# Nanobody variants against bacterial ribosomal protein bL21

The target was the bacterial large ribosomal subunit protein bL21: MYAIIKTGGKQYRVEENAIIEIEQLSAGKGDEVRLDVMLLGTDEGVKIGTPLVQGAQVIGKVLDHFRGEKINGFTYKSKKNIQRHFGHRQSLSRVKIEKIEVGK

The starting nanobody, numbered sequentially like the target, was: DVQLVESGGGLVQAGGSLRLSCAASGFTFSYFNMYWGRQAPGKGREWVSGIDSDGDDTAYASSVKGRFTISRDNAKNTLYLQMNNLKPEDTALYYCAKKVYYITLGGYEPEVNYWGQGTQVTVSS

Here is the predicted structure of the unmutated complex.
């Protein structure tokens, strides 16, 4: 069984016990997060949300917050900035998918 | 449903001790952080202490650090607060809490706090 969730402008395909790295959440390490389900895939078929699958939620635990790999980028619109470091590390949360709840 | 039931409160003289308990149900207790808070008469709720899922990482409000000890027994789904050297300023309704964050499609991340009815602690001078 899998679910499609959306957070930080990106979609993620998740299964129970998966660990995903998503745009940093405001939730603290060790707290529960609940994500709405856009699509639920089961052995019995696919349920498509409009936009959400009613009664379905992804339950996760925040494992930590971290800076991702450095994303190197330069703007060539200003020659003065050629000598400056332009790096950006994406702020991320690592979340373990504990359970995919499907309607009572 | 998340359910939290506090107990162990009572009347105690200043300098005394109490141990509070919180029985948890309706969720997998051992997965998540747990917290104690309190509310004094006529005041807002304040955070008292927190503990991580395995009990290794604890935190305390400065007003209680060194006097209060948070602990948990994951086999019994129970959270504890040992309160020593109690002061009249500690008089409050004490409650345990669980935080849940909902992640919406709009990027709004509301925090919802679940807590019980609380247990009254009254410290006489």
């Amino acid at each position: 069984m899998y679910a499609i969730i959306k957070t930080g402008g990106k979609q993620y395909r998740v299964e129970e016990n998966a660990i995903i790295e998503i745009e940093q959440l405001s939730a603290g390490k060790g707290d529960e997060v609940r994500l709405d389900v856009m699509l639920l895939g089961t052995d019995e078929g696919v349920k498509i949300g409009t936009p959400l699958v009613q009664g379905a939620q992804v339950i996760g635990k925040v494992l930590d917050h971290f800076r991702g790999e450095k994303i190197n980028g330069f703007t060539y619109k200003s020659k003065k900035n050629i000598q400056r470091h332009f790096g950006h590390r994406q702020s991320l949360s690592r979340v373990k998918i504990e359970k995919i709840e499907v309607g009572k | 449903d998340v359910q939290l039931v506090e107990s162990g409160g009572g009347l105690v003289q200043a300098g005394g001790s109490l141990r509070l308990s919180c029985a948890a149900s309706g969720f997998t207790f051992s997965y998540f952080n747990m917290y104690w808070g309190r509310q004094a008469p006529g005041k807002g709720r304040e955070w008292v202490s927190g503990i991580d899922s395995d009990g290794d990482d604890t935190a305390y409000a400065s007003s209680v650090k060194g006097r209060f000890t948070i602990s948990r027994d994951n086999a019994k789904n129970t959270l504890y607060l040992q309160m020593n050297n109690l002061k009249p300023e500690d008089t409050a309704l004490y409650y345990c809490a669980k935080k849940v964050y909902y992640i919406t499609l709009g990027g709004y991340e509301p925090e919802v706090n679940y807590w019980g009815q609380g247990t009254q602690v009254t410290v006489s001078s």

All structures and binding outcomes described here were computed, and none was measured.

## p.Val100Asp and p.Leu105Val

Together, p.Val100Asp and p.Leu105Val in CDR3 came out far behind the starting design in the prediction. Val100 had rested against target Glu32 and Arg34, and Leu105 against target Lys6, Met38, Pro51 and Leu52. The variant could not be placed reliably, so charge repulsion from Glu32 and lost hydrophobic packing were only possible explanations.

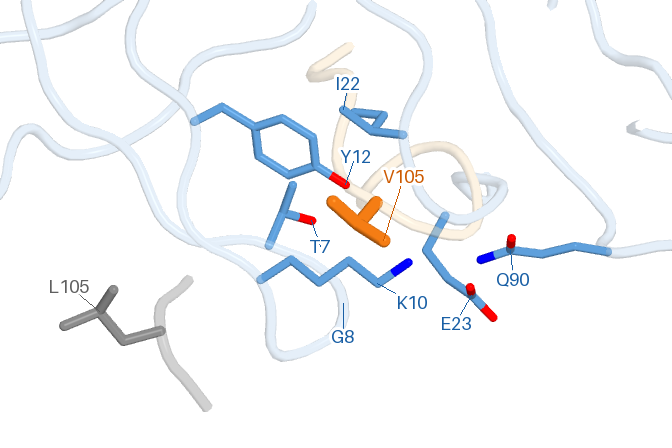
p.Leu105Val overlaid on the earlier pose (old side chain gray, new orange), with target residues including Thr7, Tyr12 and Ile22 in blue. Throughout, dashed lines are the polar contacts of just the one model drawn; the discussion ignores those that don't recur across predictions.

## p.Tyr101Leu

By the model, p.Tyr101Leu made the nanobody more likely to bind, and this variant became the incumbent. The CDR3 residue kept its backbone hydrogen bonds to target Glu32 and Arg34 and its contact with Ala27, but exchanged target Asp31 for Leu25. This better hydrophobic match may have outweighed binder Glu109 losing its hold on target Leu25 and Ser26.

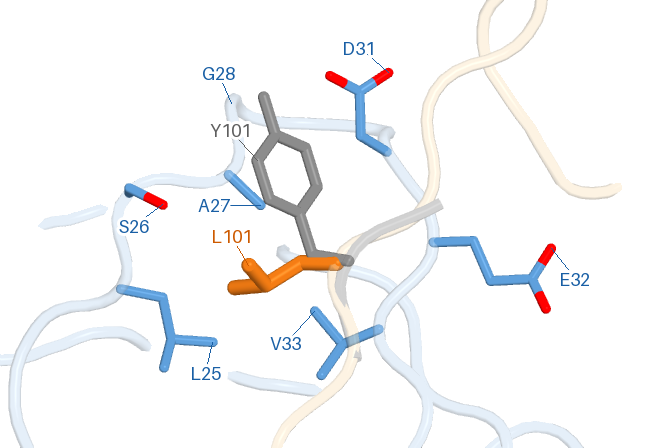
p.Tyr101Leu with target Leu25, Ala27 and Asp31.

## p.Phe32Tyr and p.Leu101Ile

The pairing of p.Phe32Tyr and p.Leu101Ile fell behind the incumbent in the prediction. In CDR1, Tyr32 gained a hydrogen bond to target Glu32 but left target Lys61, which also lost its bond to binder Ser53. Ile101 no longer reached target Leu25. Either substitution could have been responsible.

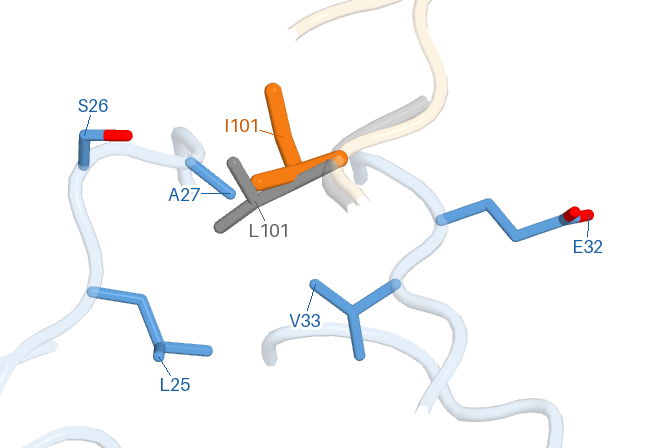
p.Leu101Ile with target Leu25, Ala27 and Val33.

## p.Tyr102Arg

With p.Tyr102Arg, the prediction was about level, and the incumbent stayed. This CDR3 position traded packing against target Arg34 for a salt bridge to target Asp36, apparently an even exchange.

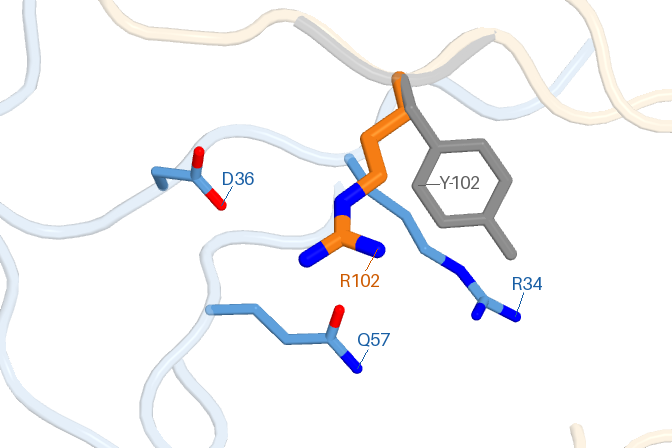
p.Tyr102Arg with target Arg34, Asp36 and Gln57.

## p.Ile103Pro and p.Tyr108Asp

The CDR3 variant with p.Ile103Pro and p.Tyr108Asp was about as likely to bind as the incumbent, by the model, and was not kept. Proline, which lacks an amide hydrogen, still touched target Val33 and Leu35 but gave up Leu25 and the backbone bonds to Arg34 and Asp36. Position 108 made no lasting contact either way. New contacts from binder Leu101 and Glu109 may have compensated.

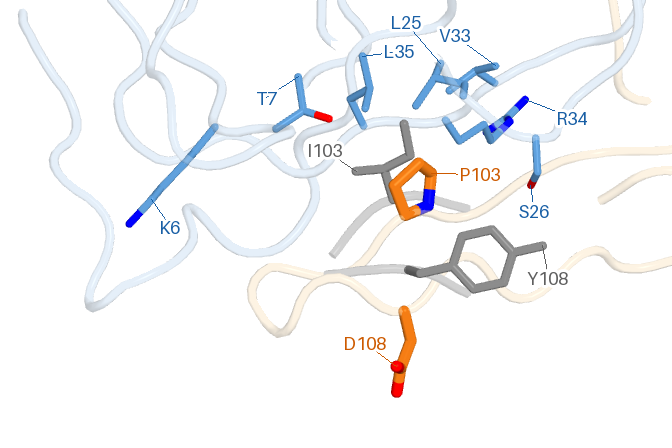
p.Ile103Pro and p.Tyr108Asp with target Leu25, Val33, Arg34 and Leu35.

## p.Lys99Arg

The CDR3 substitution p.Lys99Arg came out behind in the prediction. Both side chains were positively charged and only grazed target Asp31 and Glu32, so the contacts did not explain the decline.

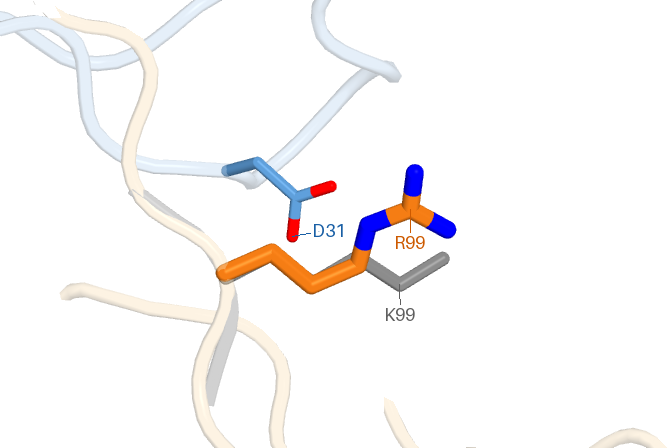
p.Lys99Arg with target Asp31.

## p.Tyr108Thr and p.Pro110Arg

Combining p.Tyr108Thr and p.Pro110Arg put the variant ahead in the prediction, and both were carried forward. Neither CDR3 position held the target consistently before or after, which suggested an indirect effect. Binder Glu109 regained its hydrogen bonds to target Ser26, and binder Glu111 no longer lay near the like charge of target Asp31. Binder Leu105 exchanged target Lys6 for Asp36.

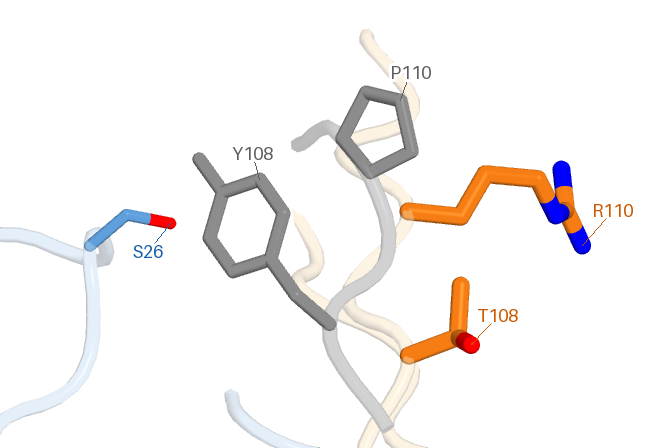
p.Tyr108Thr and p.Pro110Arg with target Ser26.

## p.Tyr31Leu and p.Glu109Asp

The variant carrying p.Tyr31Leu and p.Glu109Asp was more likely to bind, by the model, and replaced the incumbent. In CDR1, Leu31 preserved the backbone bond to target Lys61 and the packing against Glu98. The shorter Asp109 let go of target Ser26, while binder Leu105 gained a backbone bond to target Asp36. That bond may have helped, but neither substitution could be credited separately.

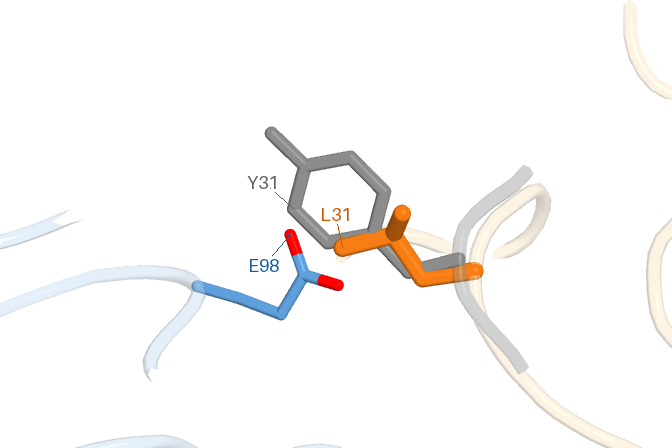
p.Tyr31Leu with target Glu98.

## p.Leu31Tyr and p.Ile103Leu

The reversion p.Leu31Tyr, joined by p.Ile103Leu, trailed the incumbent in the prediction. Contacts at position 31 were unchanged, but Leu103 lost target Thr7, and both it and binder Leu105 lost their backbone bonds to target Asp36. The different branching of leucine may have shifted this part of CDR3.

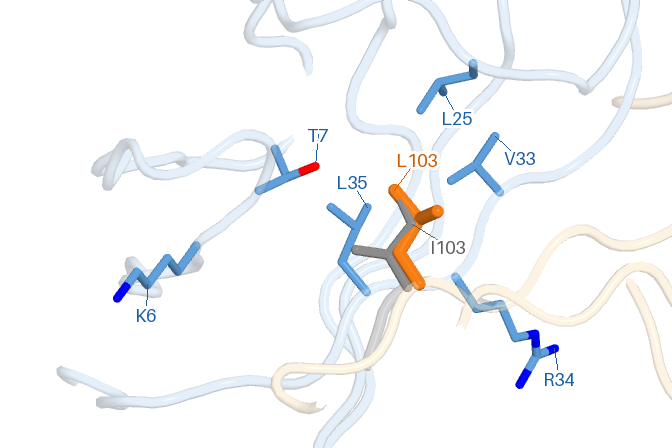
p.Ile103Leu with target Thr7, Leu25, Val33 and Leu35.

## p.Phe32Ala

On its own, p.Phe32Ala left the nanobody far less likely to bind, by the model. The ring had lain against target Asp31, Glu32 and Lys61, whereas alanine found no stable partner. Neighboring binder Asn33 also lost its backbone bond to target Gly30, suggesting that the ring both supplied packing and positioned CDR1.

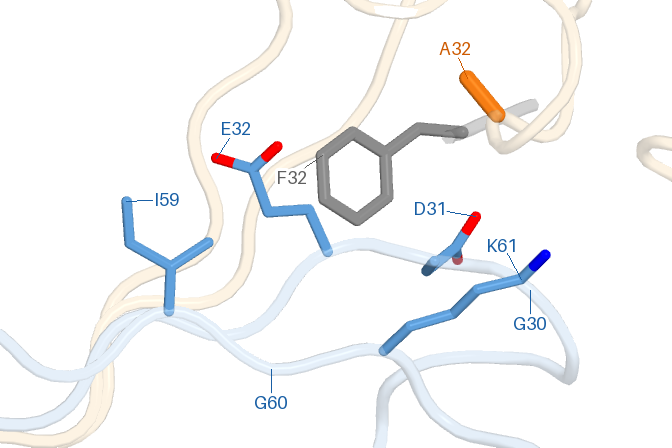
p.Phe32Ala with target Gly30, Asp31, Glu32 and Lys61.

## p.Leu101Phe and p.Ile103Met

The prediction placed p.Leu101Phe with p.Ile103Met behind the incumbent. Phe101 exchanged the nonpolar target Leu25 and Val33 for Asp31, plausibly a poorer partner. Met103 retained the packing of isoleucine, but binder positions 103 and 105 both lost their backbone bonds to target Asp36. New bonds from binder Asp109 to target Ser26 apparently did not make up the difference.

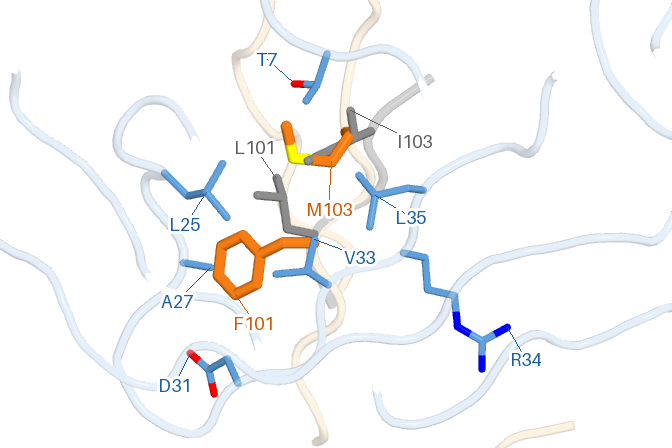
p.Ile103Met and p.Leu101Phe with target Leu25, Asp31, Val33 and Leu35.

## p.Phe32Arg and p.Leu105Val

With p.Phe32Arg and p.Leu105Val, the variant came out far behind in the prediction. Arg32 formed salt bridges to target Glu32 and Glu98, yet its neighbors Leu31 and Asn33 lost their backbone bonds to target Lys61 and Gly30, respectively. The smaller Val105 picked up target Lys6 but stopped packing against Asp36 and Pro51. Charge pairing seemed unable to offset these losses.

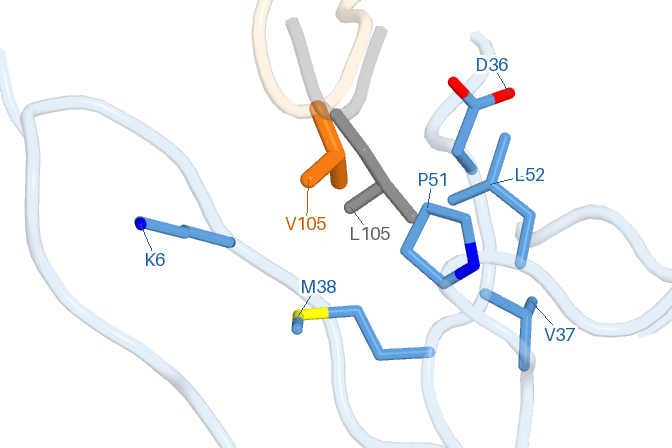
p.Leu105Val with target Lys6, Asp36, Met38, Pro51 and Leu52.

## p.Leu31Phe and p.Leu101Ile

By the model, p.Leu31Phe with p.Leu101Ile made binding less likely. Phe31 spread onto target Gly60, Lys61 and Lys96, but Ile101 lost target Leu25 and Val33. Binder Ile103 also lost target Val33 and its backbone bond to Asp36. Both Ile101 variants had now missed Leu25, suggesting that beta branching fitted poorly here, although neither isolated the substitution.

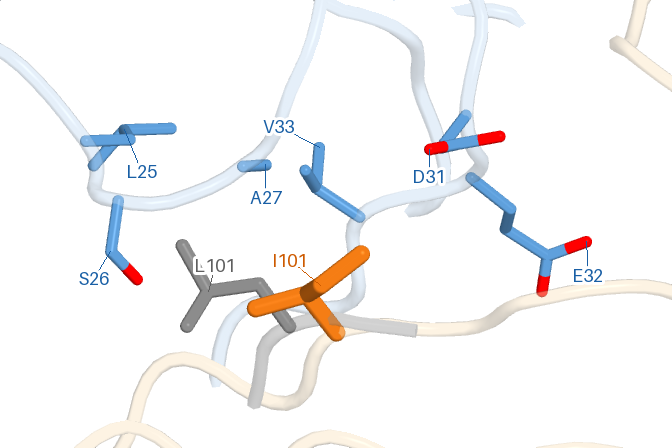
p.Leu101Ile with target Leu25, Ala27 and Val33.

## p.Phe32Ile

The single substitution p.Phe32Ile fell far behind the incumbent in the prediction. Isoleucine merely brushed target Gly30 and Glu32, without the ring's packing against Asp31, Glu32 and Lys61. Hydrophobicity alone therefore seemed insufficient without the reach and flat face of phenylalanine.

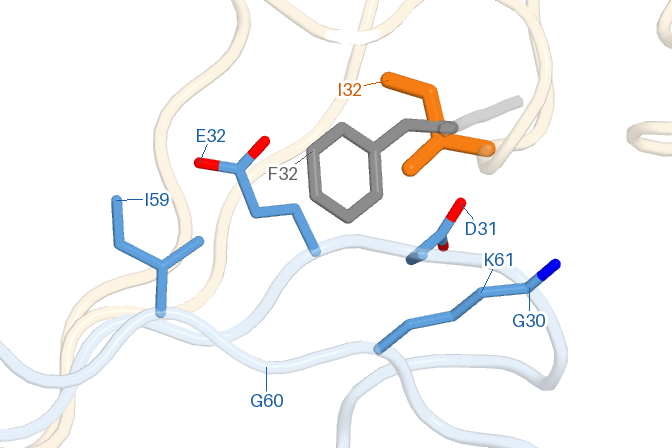
p.Phe32Ile with target Gly30, Glu32 and Lys61.

## p.Phe32Asn and p.Leu101Tyr

A variant combining p.Phe32Asn and p.Leu101Tyr was far less likely to bind, by the model. Asn32 scarcely reached target Glu32, and binder Asn33 lost its backbone bond to target Gly30. Tyr101 kept target Leu25 and Ala27 and added a hydrogen bond to Ser26, but lost Val33. The single substitutions at position 32 suggested that removing that ring could suffice to explain the drop.

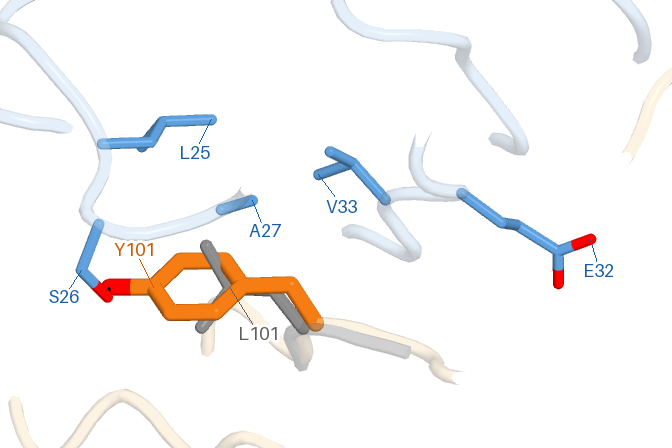
p.Leu101Tyr with target Leu25, Ser26 and Ala27.

## p.Leu31Asn and p.Phe32Asn

The adjacent substitutions p.Leu31Asn and p.Phe32Asn landed far behind in the prediction. Asn31 kept the backbone bond to target Lys61 and hydrogen-bonded to Glu98. Asn32, however, only skimmed target Glu32, and the backbone bond from binder Asn33 to target Gly30 was again absent. A new polar contact appeared to be no replacement for the ring.

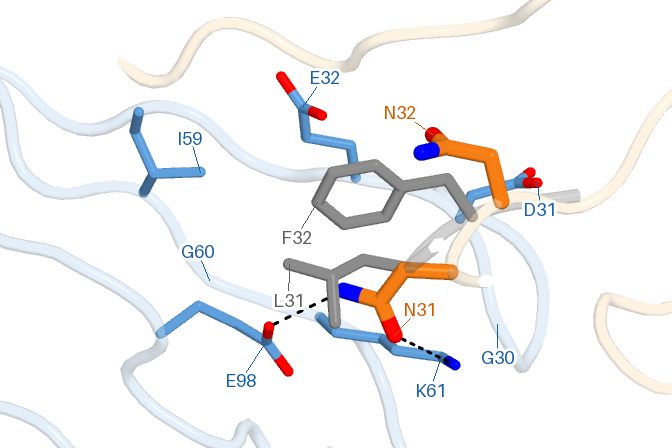
p.Phe32Asn and p.Leu31Asn with target Gly30, Glu32, Lys61 and Glu98.

## p.Phe32His and p.Val100Tyr

Introducing p.Phe32His and p.Val100Tyr made binding far less likely, by the model. Tyr100 lay against target Glu32 and Arg34 as valine had, while His32 made only glancing contact with target Glu32. Binder Asn33 lost its backbone bond to target Gly30, and binder Ser53 its bond to target Lys61. The smaller, more polar ring was the likelier cause, though Tyr100 could have contributed.

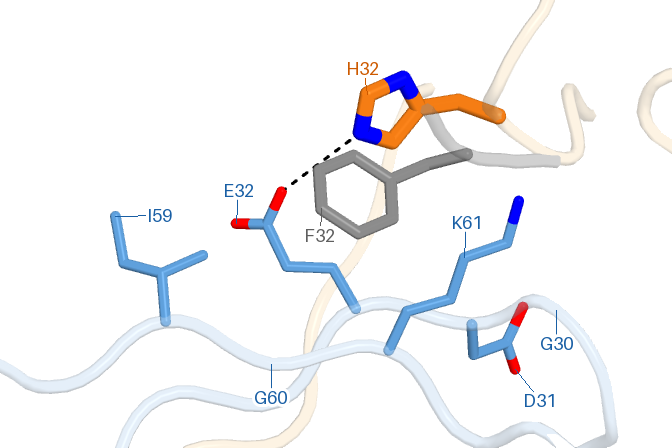
p.Phe32His with target Gly30, Glu32 and Lys61.

## The resulting design and what the predictions favored

The best design carried p.Tyr31Leu, p.Tyr101Leu, p.Tyr108Thr, p.Glu109Asp and p.Pro110Arg, and came out far ahead of the start in the prediction, with a confidently modelled interface.

Its sequence was: DVQLVESGGGLVQAGGSLRLSCAASGFTFSLFNMYWGRQAPGKGREWVSGIDSDGDDTAYASSVKGRFTISRDNAKNTLYLQMNNLKPEDTALYYCAKKVLYITLGGTDREVNYWGQGTQVTVSS

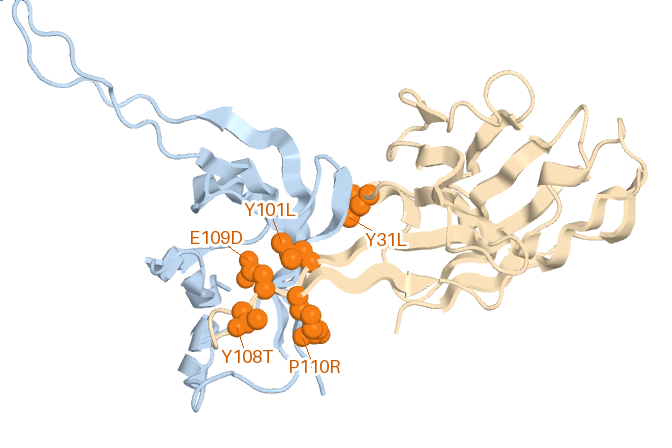
The final complex, with the target pale blue, the binder pale orange and side chains that differ from the start as orange spheres.

The predictions favored a CDR3 that paired its backbone with target Glu32, Arg34 and Asp36 and covered nearby nonpolar surface with aliphatic side chains. Binder Leu101 met target Leu25, Ala27 and Val33; Ile103 met target Thr7, Leu25, Val33 and Leu35; and Leu105 met target Met38, Pro51 and Leu52. Polar links remained from binder Asn33 and Tyr35 to target Asp31, Ser53 to target Lys61, and Lys98 to target Glu32, although these binder positions were never varied.

The clearest preference was for phenylalanine at binder position 32, lying against target Asp31, Glu32 and Lys61. Every variant that replaced it fell behind, even with added hydrogen bonds or salt bridges. Elsewhere in the binder, Arg102 was tolerated, as was Pro103 alongside Asp108. The predictions argued against Arg99 and, on the weaker evidence of paired substitutions, against Asp100, Ile101, Phe101, Leu103, Met103 and Val105.